Side-chain changes in a minibinder against EIIAB-Man

The binder covers a mostly helical surface of EIIAB-Man from Selenomonadaceae, where aliphatic and aromatic side chains lie among polar and charged ones.

The target sequence, possibly one domain of the protein, is: MLGIIVGTHGHLAEELVKTCAMICGEPENLKTVTLVPGEGPDDLIVKYNKAIEEMDTTNGVIILNDLFGGSPYNAACRIAINDEKCGVVTGVSLPMLIEVINYRLYSGDEADVQTAMEKAIEANGSGTQKFHKSQVEESEDKEGDDL

The starting 65-residue minibinder is: QRHFRRITRAEYERAVRLIRRLGDPRMRERALEPLRRAYRHGDLYFFERLVAFAAERIERAERAR

All structures and binding outcomes here are computed, not measured. Each step changes the parent, meaning the best design so far.

Step 1 is E33Q+L50E. Binder E33, in helix 2, has no stable target contact, and L50, in helix 3, grazes target N102 and Y106. The model estimates that the pair greatly diminishes binding, so it is dropped. The variant cannot be placed reliably on the target. Burying a charge at position 50 is a plausible cause, though neither change is tested alone.

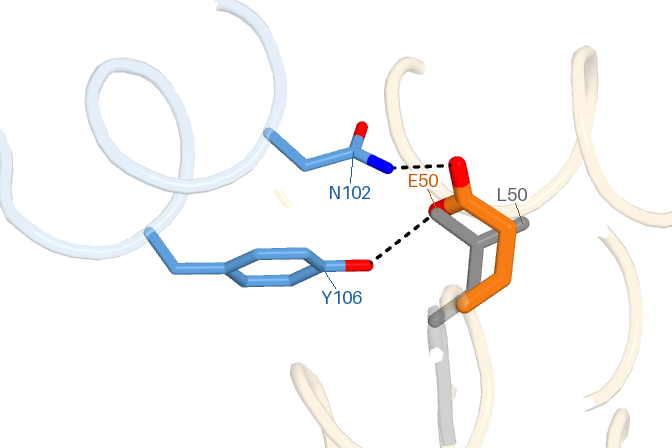
L50E near target N102 and Y106, with the old side chain gray, the new one orange and target residues blue. Throughout, dashed lines are the polar contacts of just the one model drawn; the text counts only contacts that most of the models share.

Step 2 is I19Q+Y45W. In helix 1, I19 brushes target Y106; in helix 3, Y45 rests on target S126 and G127 and hydrogen-bonds to the serine. The predicted verdict is stabilizing for binding, and this becomes the parent. Q19 packs against and hydrogen-bonds to Y106. W45 keeps the tyrosine's contacts, adds a bond to the S126 backbone and spreads onto target P95 and A123. Either the broader ring or the new amide could explain the gain.

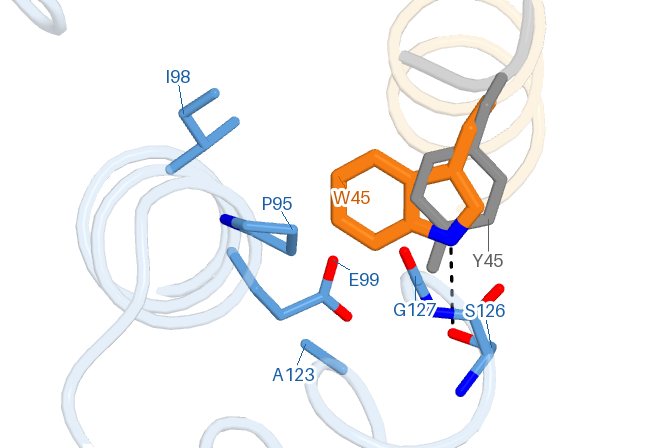
Y45W among target P95, I98, A123, S126 and G127.

Step 3, F53Q, replaces a helix 3 ring lying against target E99, N102, Y103 and Y106. The variant is predicted to perform like the parent, which stays. Q53 still meets N102 and Y106 and hydrogen-bonds to E99 and the Y103 backbone, so polar contacts may make up for the lost ring.

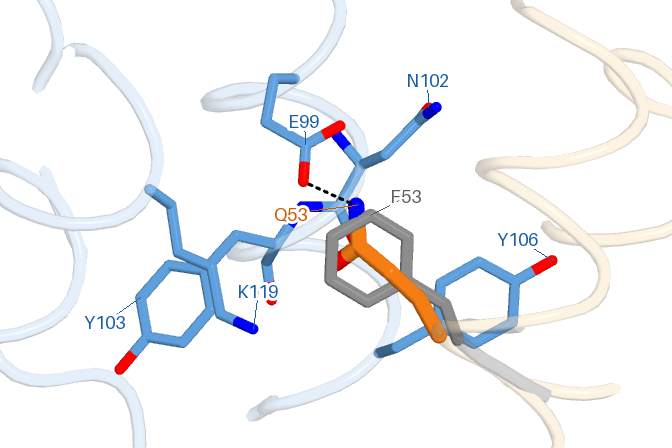
F53Q with target E99, N102, Y103 and Y106.

Step 4, F4Y+F53Y, adds hydroxyls to that same ring and to loop residue F4, which leans on target F131. In the model the pair disfavors binding, and it is not kept. Y53 retains its packing and bonds to target E99, but Y4 only skims F131, and binder W45 loses a hydrogen bond to target S126. Those losses may outweigh the new bond.

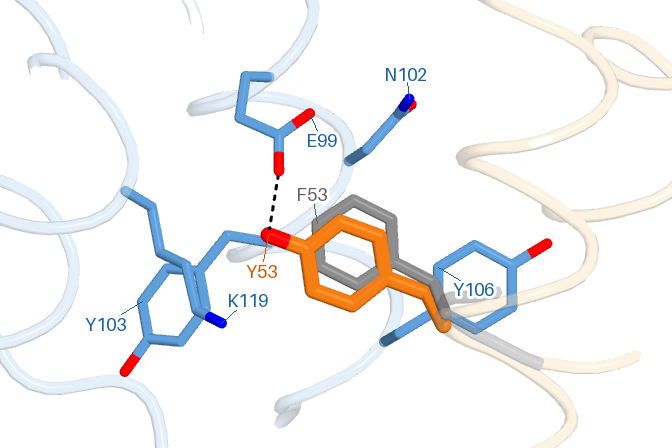
F53Y with target E99, N102, Y103 and Y106.

Step 5 is P34L+I58V. P34, in helix 2, just reaches target C24, while I58, in helix 3, makes no lasting target contact. The model estimates a boost in binding, and both changes carry forward. L34 packs against C24, and V58 stays off the target. Binder R30 trades its salt bridge with target E28 for a bond to the C24 backbone, and R37 releases the backbone of target M22. Leucine plausibly improves both helix and packing, although its effect is not isolated.

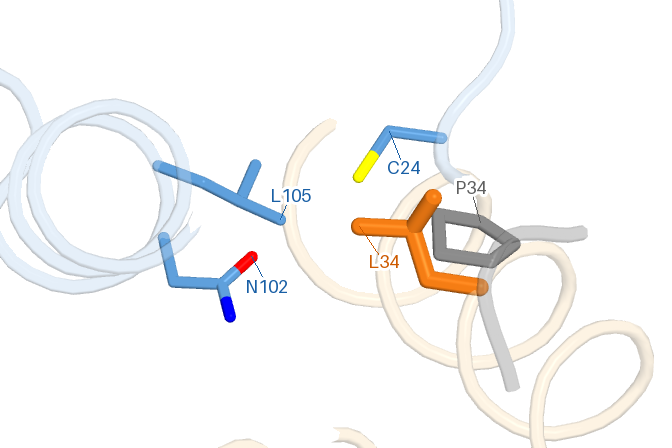
P34L beside target C24, N102 and L105.

Step 6, Q1T, changes the binder's N-terminal residue, which hydrogen-bonds to target S139. The computed verdict is neutral, so Q1 remains. T1 has only glancing contact with S139, suggesting that this bond at the chain end is worth little.

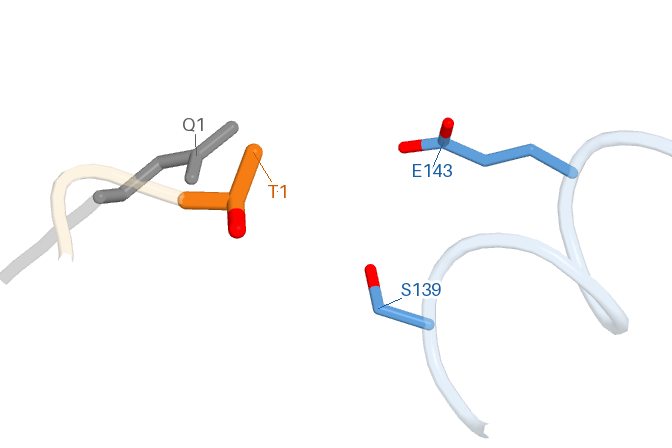
Q1T near target S139 and E143.

Step 7 is E56P, at a helix 3 glutamate that forms a salt bridge with target K119. The variant is expected to underperform the parent and is set aside. P56 has no steady partner on the target. The lost bridge may matter, and proline probably also strains the helix, since it lacks a backbone NH.

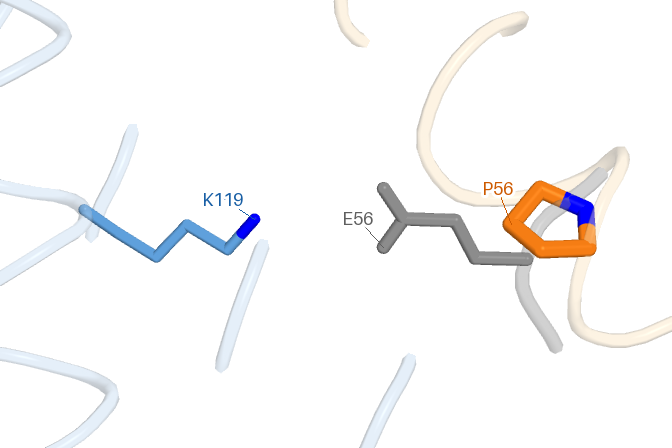
E56P near target K119.

Step 8, F53V, returns to the ring against target E99, N102, Y103 and Y106. The change is predicted to strongly disfavor binding and is discarded. V53 retains only Y106, and binder R57 loses its bond to the backbone of target S107. Since glutamine is tolerated here, the likely problem is valine's short, beta-branched shape more than the missing aromatic ring.

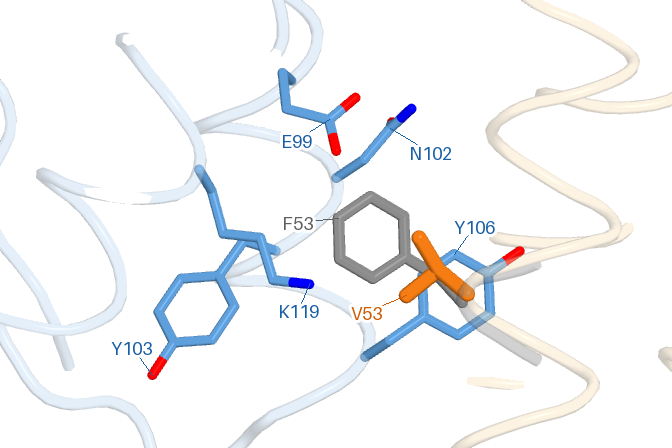
F53V with target E99, N102, Y103 and Y106.

Step 9 is R2Y+M27W. Loop residue R2 hydrogen-bonds to target Q129, and M27, in helix 2, sits against target Y106. The model estimates sharply diminished binding, so the parent stands. Y2 holds no contact, W27 lies on target S107 instead, and binder R57 again loses its bond to S107. Tryptophan may be too bulky beside Y106, but losing R2 could also contribute.

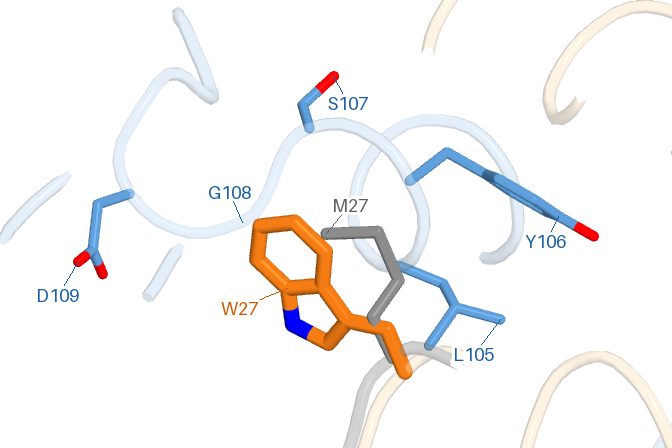
M27W beside target L105, Y106, S107, G108 and D109.

Step 10, D43Y, changes a binder loop residue that lightly touches target I23. The predicted verdict is stabilizing, and Y43 joins the parent. Its ring packs against I23, whose hydrocarbon side chain probably suits an aromatic face better than a carboxylate.

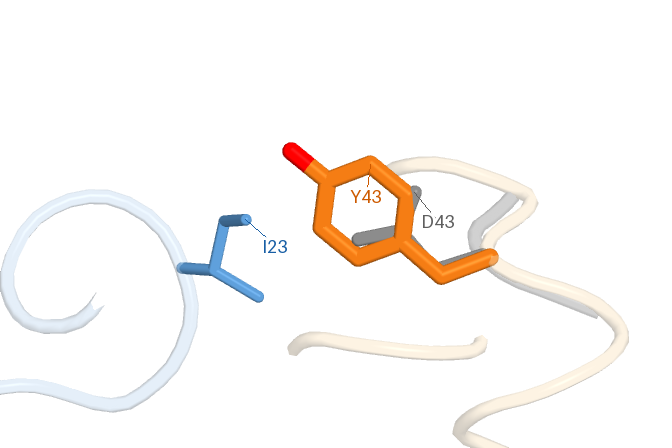
D43Y beside target I23.

Step 11 is L50F, at a leucine that in this parent packs against target Y106. The variant is predicted to fall far short of the parent, and L50 stays. F50 contacts target N102 instead, and binder W45 loses its packing with target I98. The larger, stiffer side chain may disturb how helix 3 seats.

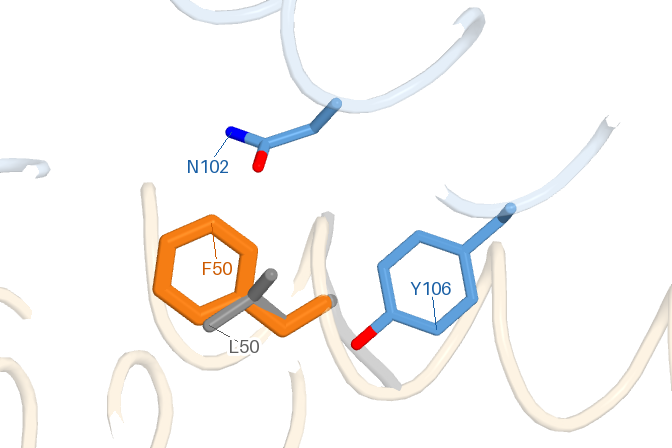
L50F near target N102 and Y106.

Step 12 is Q1S+L34I. Q1 has no persistent target contact in the current parent, and L34 rests on target C24. The pair is binding-neutral in the model and is not adopted. S1 is also free, I34 still covers C24, and binder R37 regains its bond to the target M22 backbone. Either aliphatic isomer seems adequate at position 34.

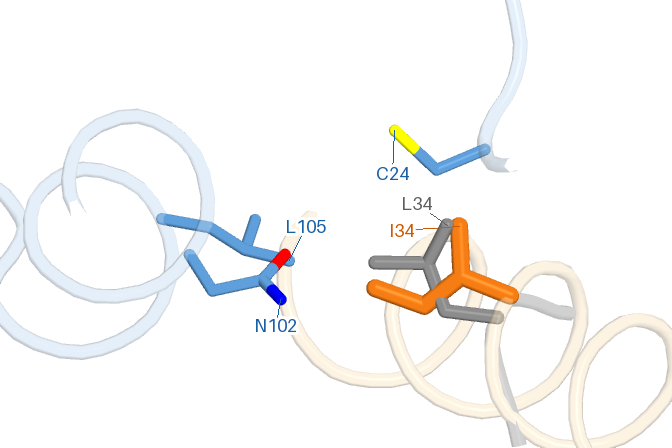
L34I beside target C24, N102 and L105.

Step 13, E48Q, removes a helix 3 charge that has no regular target partner. The model estimates essentially unchanged binding, and E48 is retained. Q48 does not engage the target either, which probably explains the indifference.

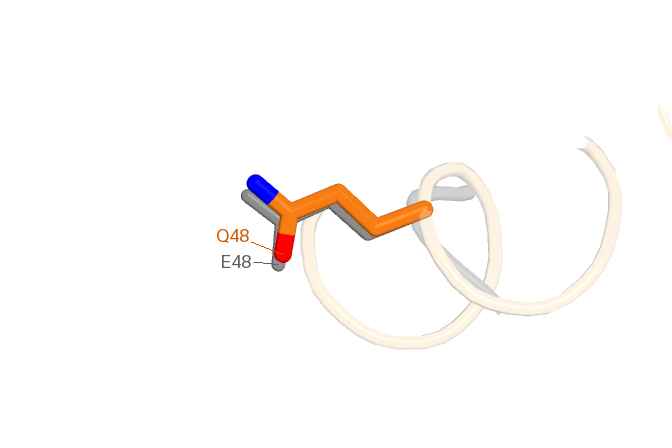
E48Q, with no target residue close enough to draw.

Step 14 is F46L+F53L, both in helix 3. F46 packs against target I23, C24 and I98, and F53 against target E99, N102, Y103 and Y106. The computed verdict is stabilizing, giving a new parent. L46 only brushes its neighbors, while L53 keeps all but E99. Binder R37 gains a bond to the I23 backbone, and E56 bridges to target K119. Lighter packing does not itself explain a gain; perhaps the smaller side chains let the helices settle better.

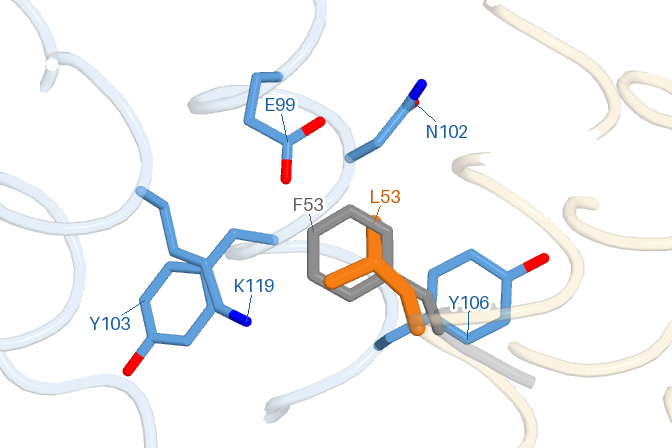
F53L with target E99, N102, Y103, Y106 and K119.

Step 15 is L53H+R57A. L53 touches target N102, Y103 and Y106, while R57, a turn further along, bonds to the target S107 backbone and pairs with target E110. The variant is predicted to match the parent, which is kept. H53 preserves the packing and bonds to target E99, while A57 merely grazes Y106. New links from binder R26 to target E28 and from binder R60 to the Y106 backbone may help offset the missing arginine.

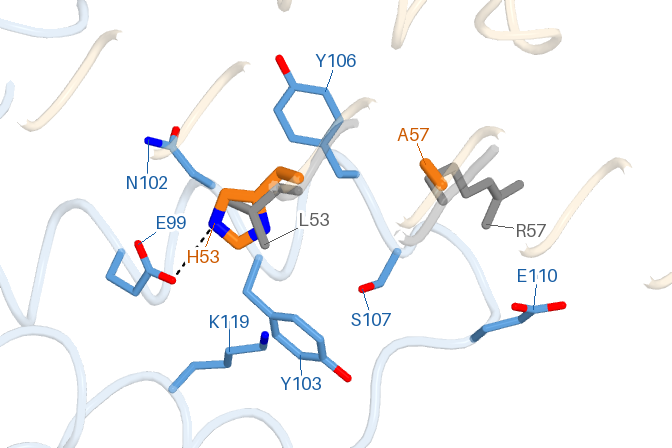
L53H+R57A with target E99, N102, Y103, Y106, S107 and E110.

Step 16 is Q19I+R30Q. Q19 packs and hydrogen-bonds with target Y106; R30, in helix 2, bonds to the target C24 backbone and lies along target L105. The pair strongly disfavors binding in the model and is rejected. Both hydrogen bonds disappear: I19 hardly reaches Y106, and Q30 keeps only L105, which binder M27 no longer touches. The lost bonds are a likely cause, despite a new one from the binder's L50 backbone to Y106, but their shares cannot be separated.

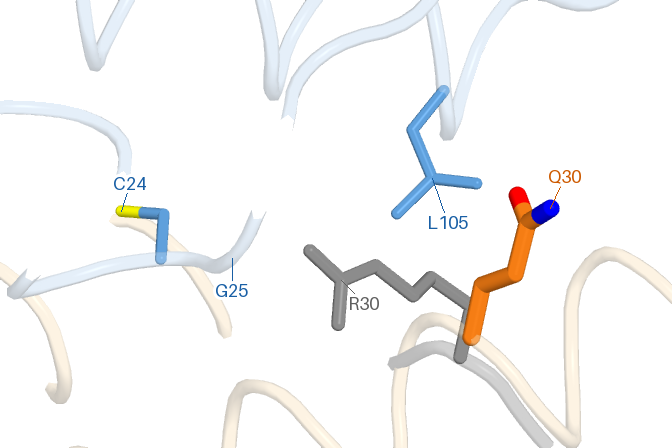
R30Q near target C24, G25 and L105.

Step 17 is W45Q+L46W. W45 covers target P95, I98, A123, S126 and G127 and hydrogen-bonds to S126, while L46 skims target I23, C24, I98 and N102. The predicted verdict is strongly destabilizing, and neither change is kept. Q45 holds only the S126 backbone bond, and W46 packs against I23, C24 and I98. That packing apparently cannot replace the ring at 45, and bulk at 46 may carry its own cost.

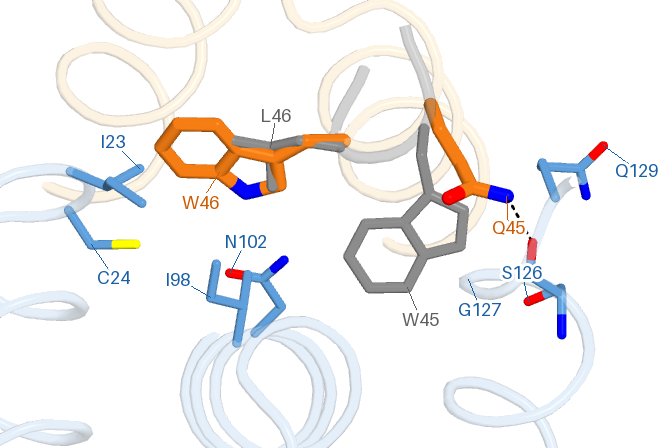
W45Q+L46W among target I23, C24, I98, N102, S126 and G127.

Step 18 is R30P+R49K. R30 contacts target C24 and L105; R49, in helix 3, packs and forms a salt bridge with target E99, close to the like charge of target K119. The variant is expected to underperform, leaving the parent in place. K49 keeps E99 and adds a bridge to target E122. P30 keeps L105 but loses the C24 bond, while binder M27 lets go of L105 and R37 of the target I23 backbone. Proline disturbing helix 2 is a reasonable but unproven explanation.

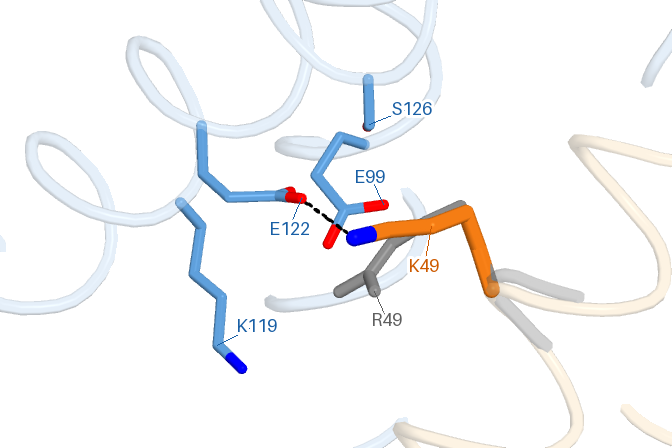
R49K near target E99, K119, E122 and S126.

Step 19, R49A, shortens the arginine paired with target E99. The change is predicted to disfavor binding, so R49 stays. A49 scarcely reaches E99, and binder W45 loses its bond to the target S126 backbone. The arginine's contacts seem to be worth more than any repulsion from target K119.

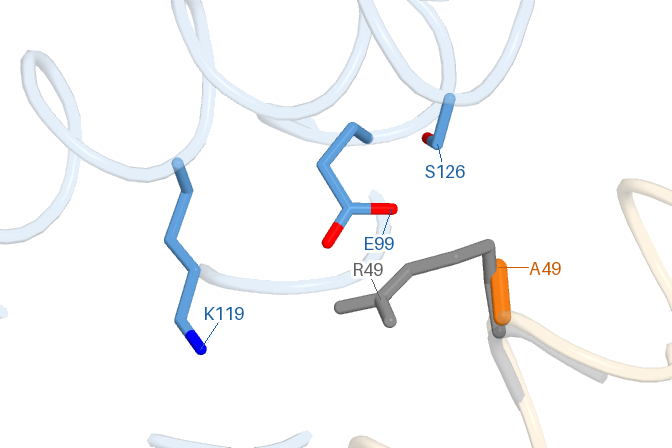
R49A near target E99, K119 and S126.

The best design is the parent from step 14, carrying I19Q+P34L+D43Y+Y45W+F46L+F53L+I58V. It is predicted to bind far better than the start, with a confidently modelled interface.

Its sequence is: QRHFRRITRAEYERAVRLQRRLGDPRMRERALELLRRAYRHGYLWLFERLVALAAERVERAERAR

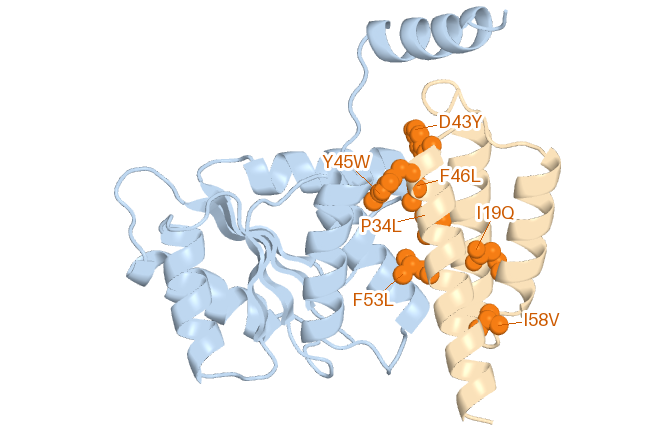
The whole final complex, with the target pale blue, the binder pale orange and side chains that differ from the start as orange spheres.

The predictions favor a binder that surrounds target Y106, here with Q19, L22, M27, A31, L50, L53 and A54. Leucine fares best of the residues tried at binder position 50. Position 53 is more permissive, accepting phenylalanine, leucine, glutamine or histidine, all long enough to reach target N102 and Y103. The favored designs also place tryptophan at 45, over target P95, A123 and S126, an aliphatic residue at 34 against target C24, and tyrosine at 43 against target I23, with leucine sufficient at 46.

Around that packing, the predictions favor polar side chains with definite partners: binder Q19 with target Y106, R30 with the target C24 backbone, R49 with target E99 and E56 with target K119. Binder positions 1 and 48 are indifferent to the changes tried. The single changes argue against phenylalanine at 50, valine at 53, alanine at 49 and proline at 56. Less certainly, the paired changes argue against a charge at 50, tryptophan at 27 or 46, tyrosine at 4 or 53, and giving up Q19, R30 or W45.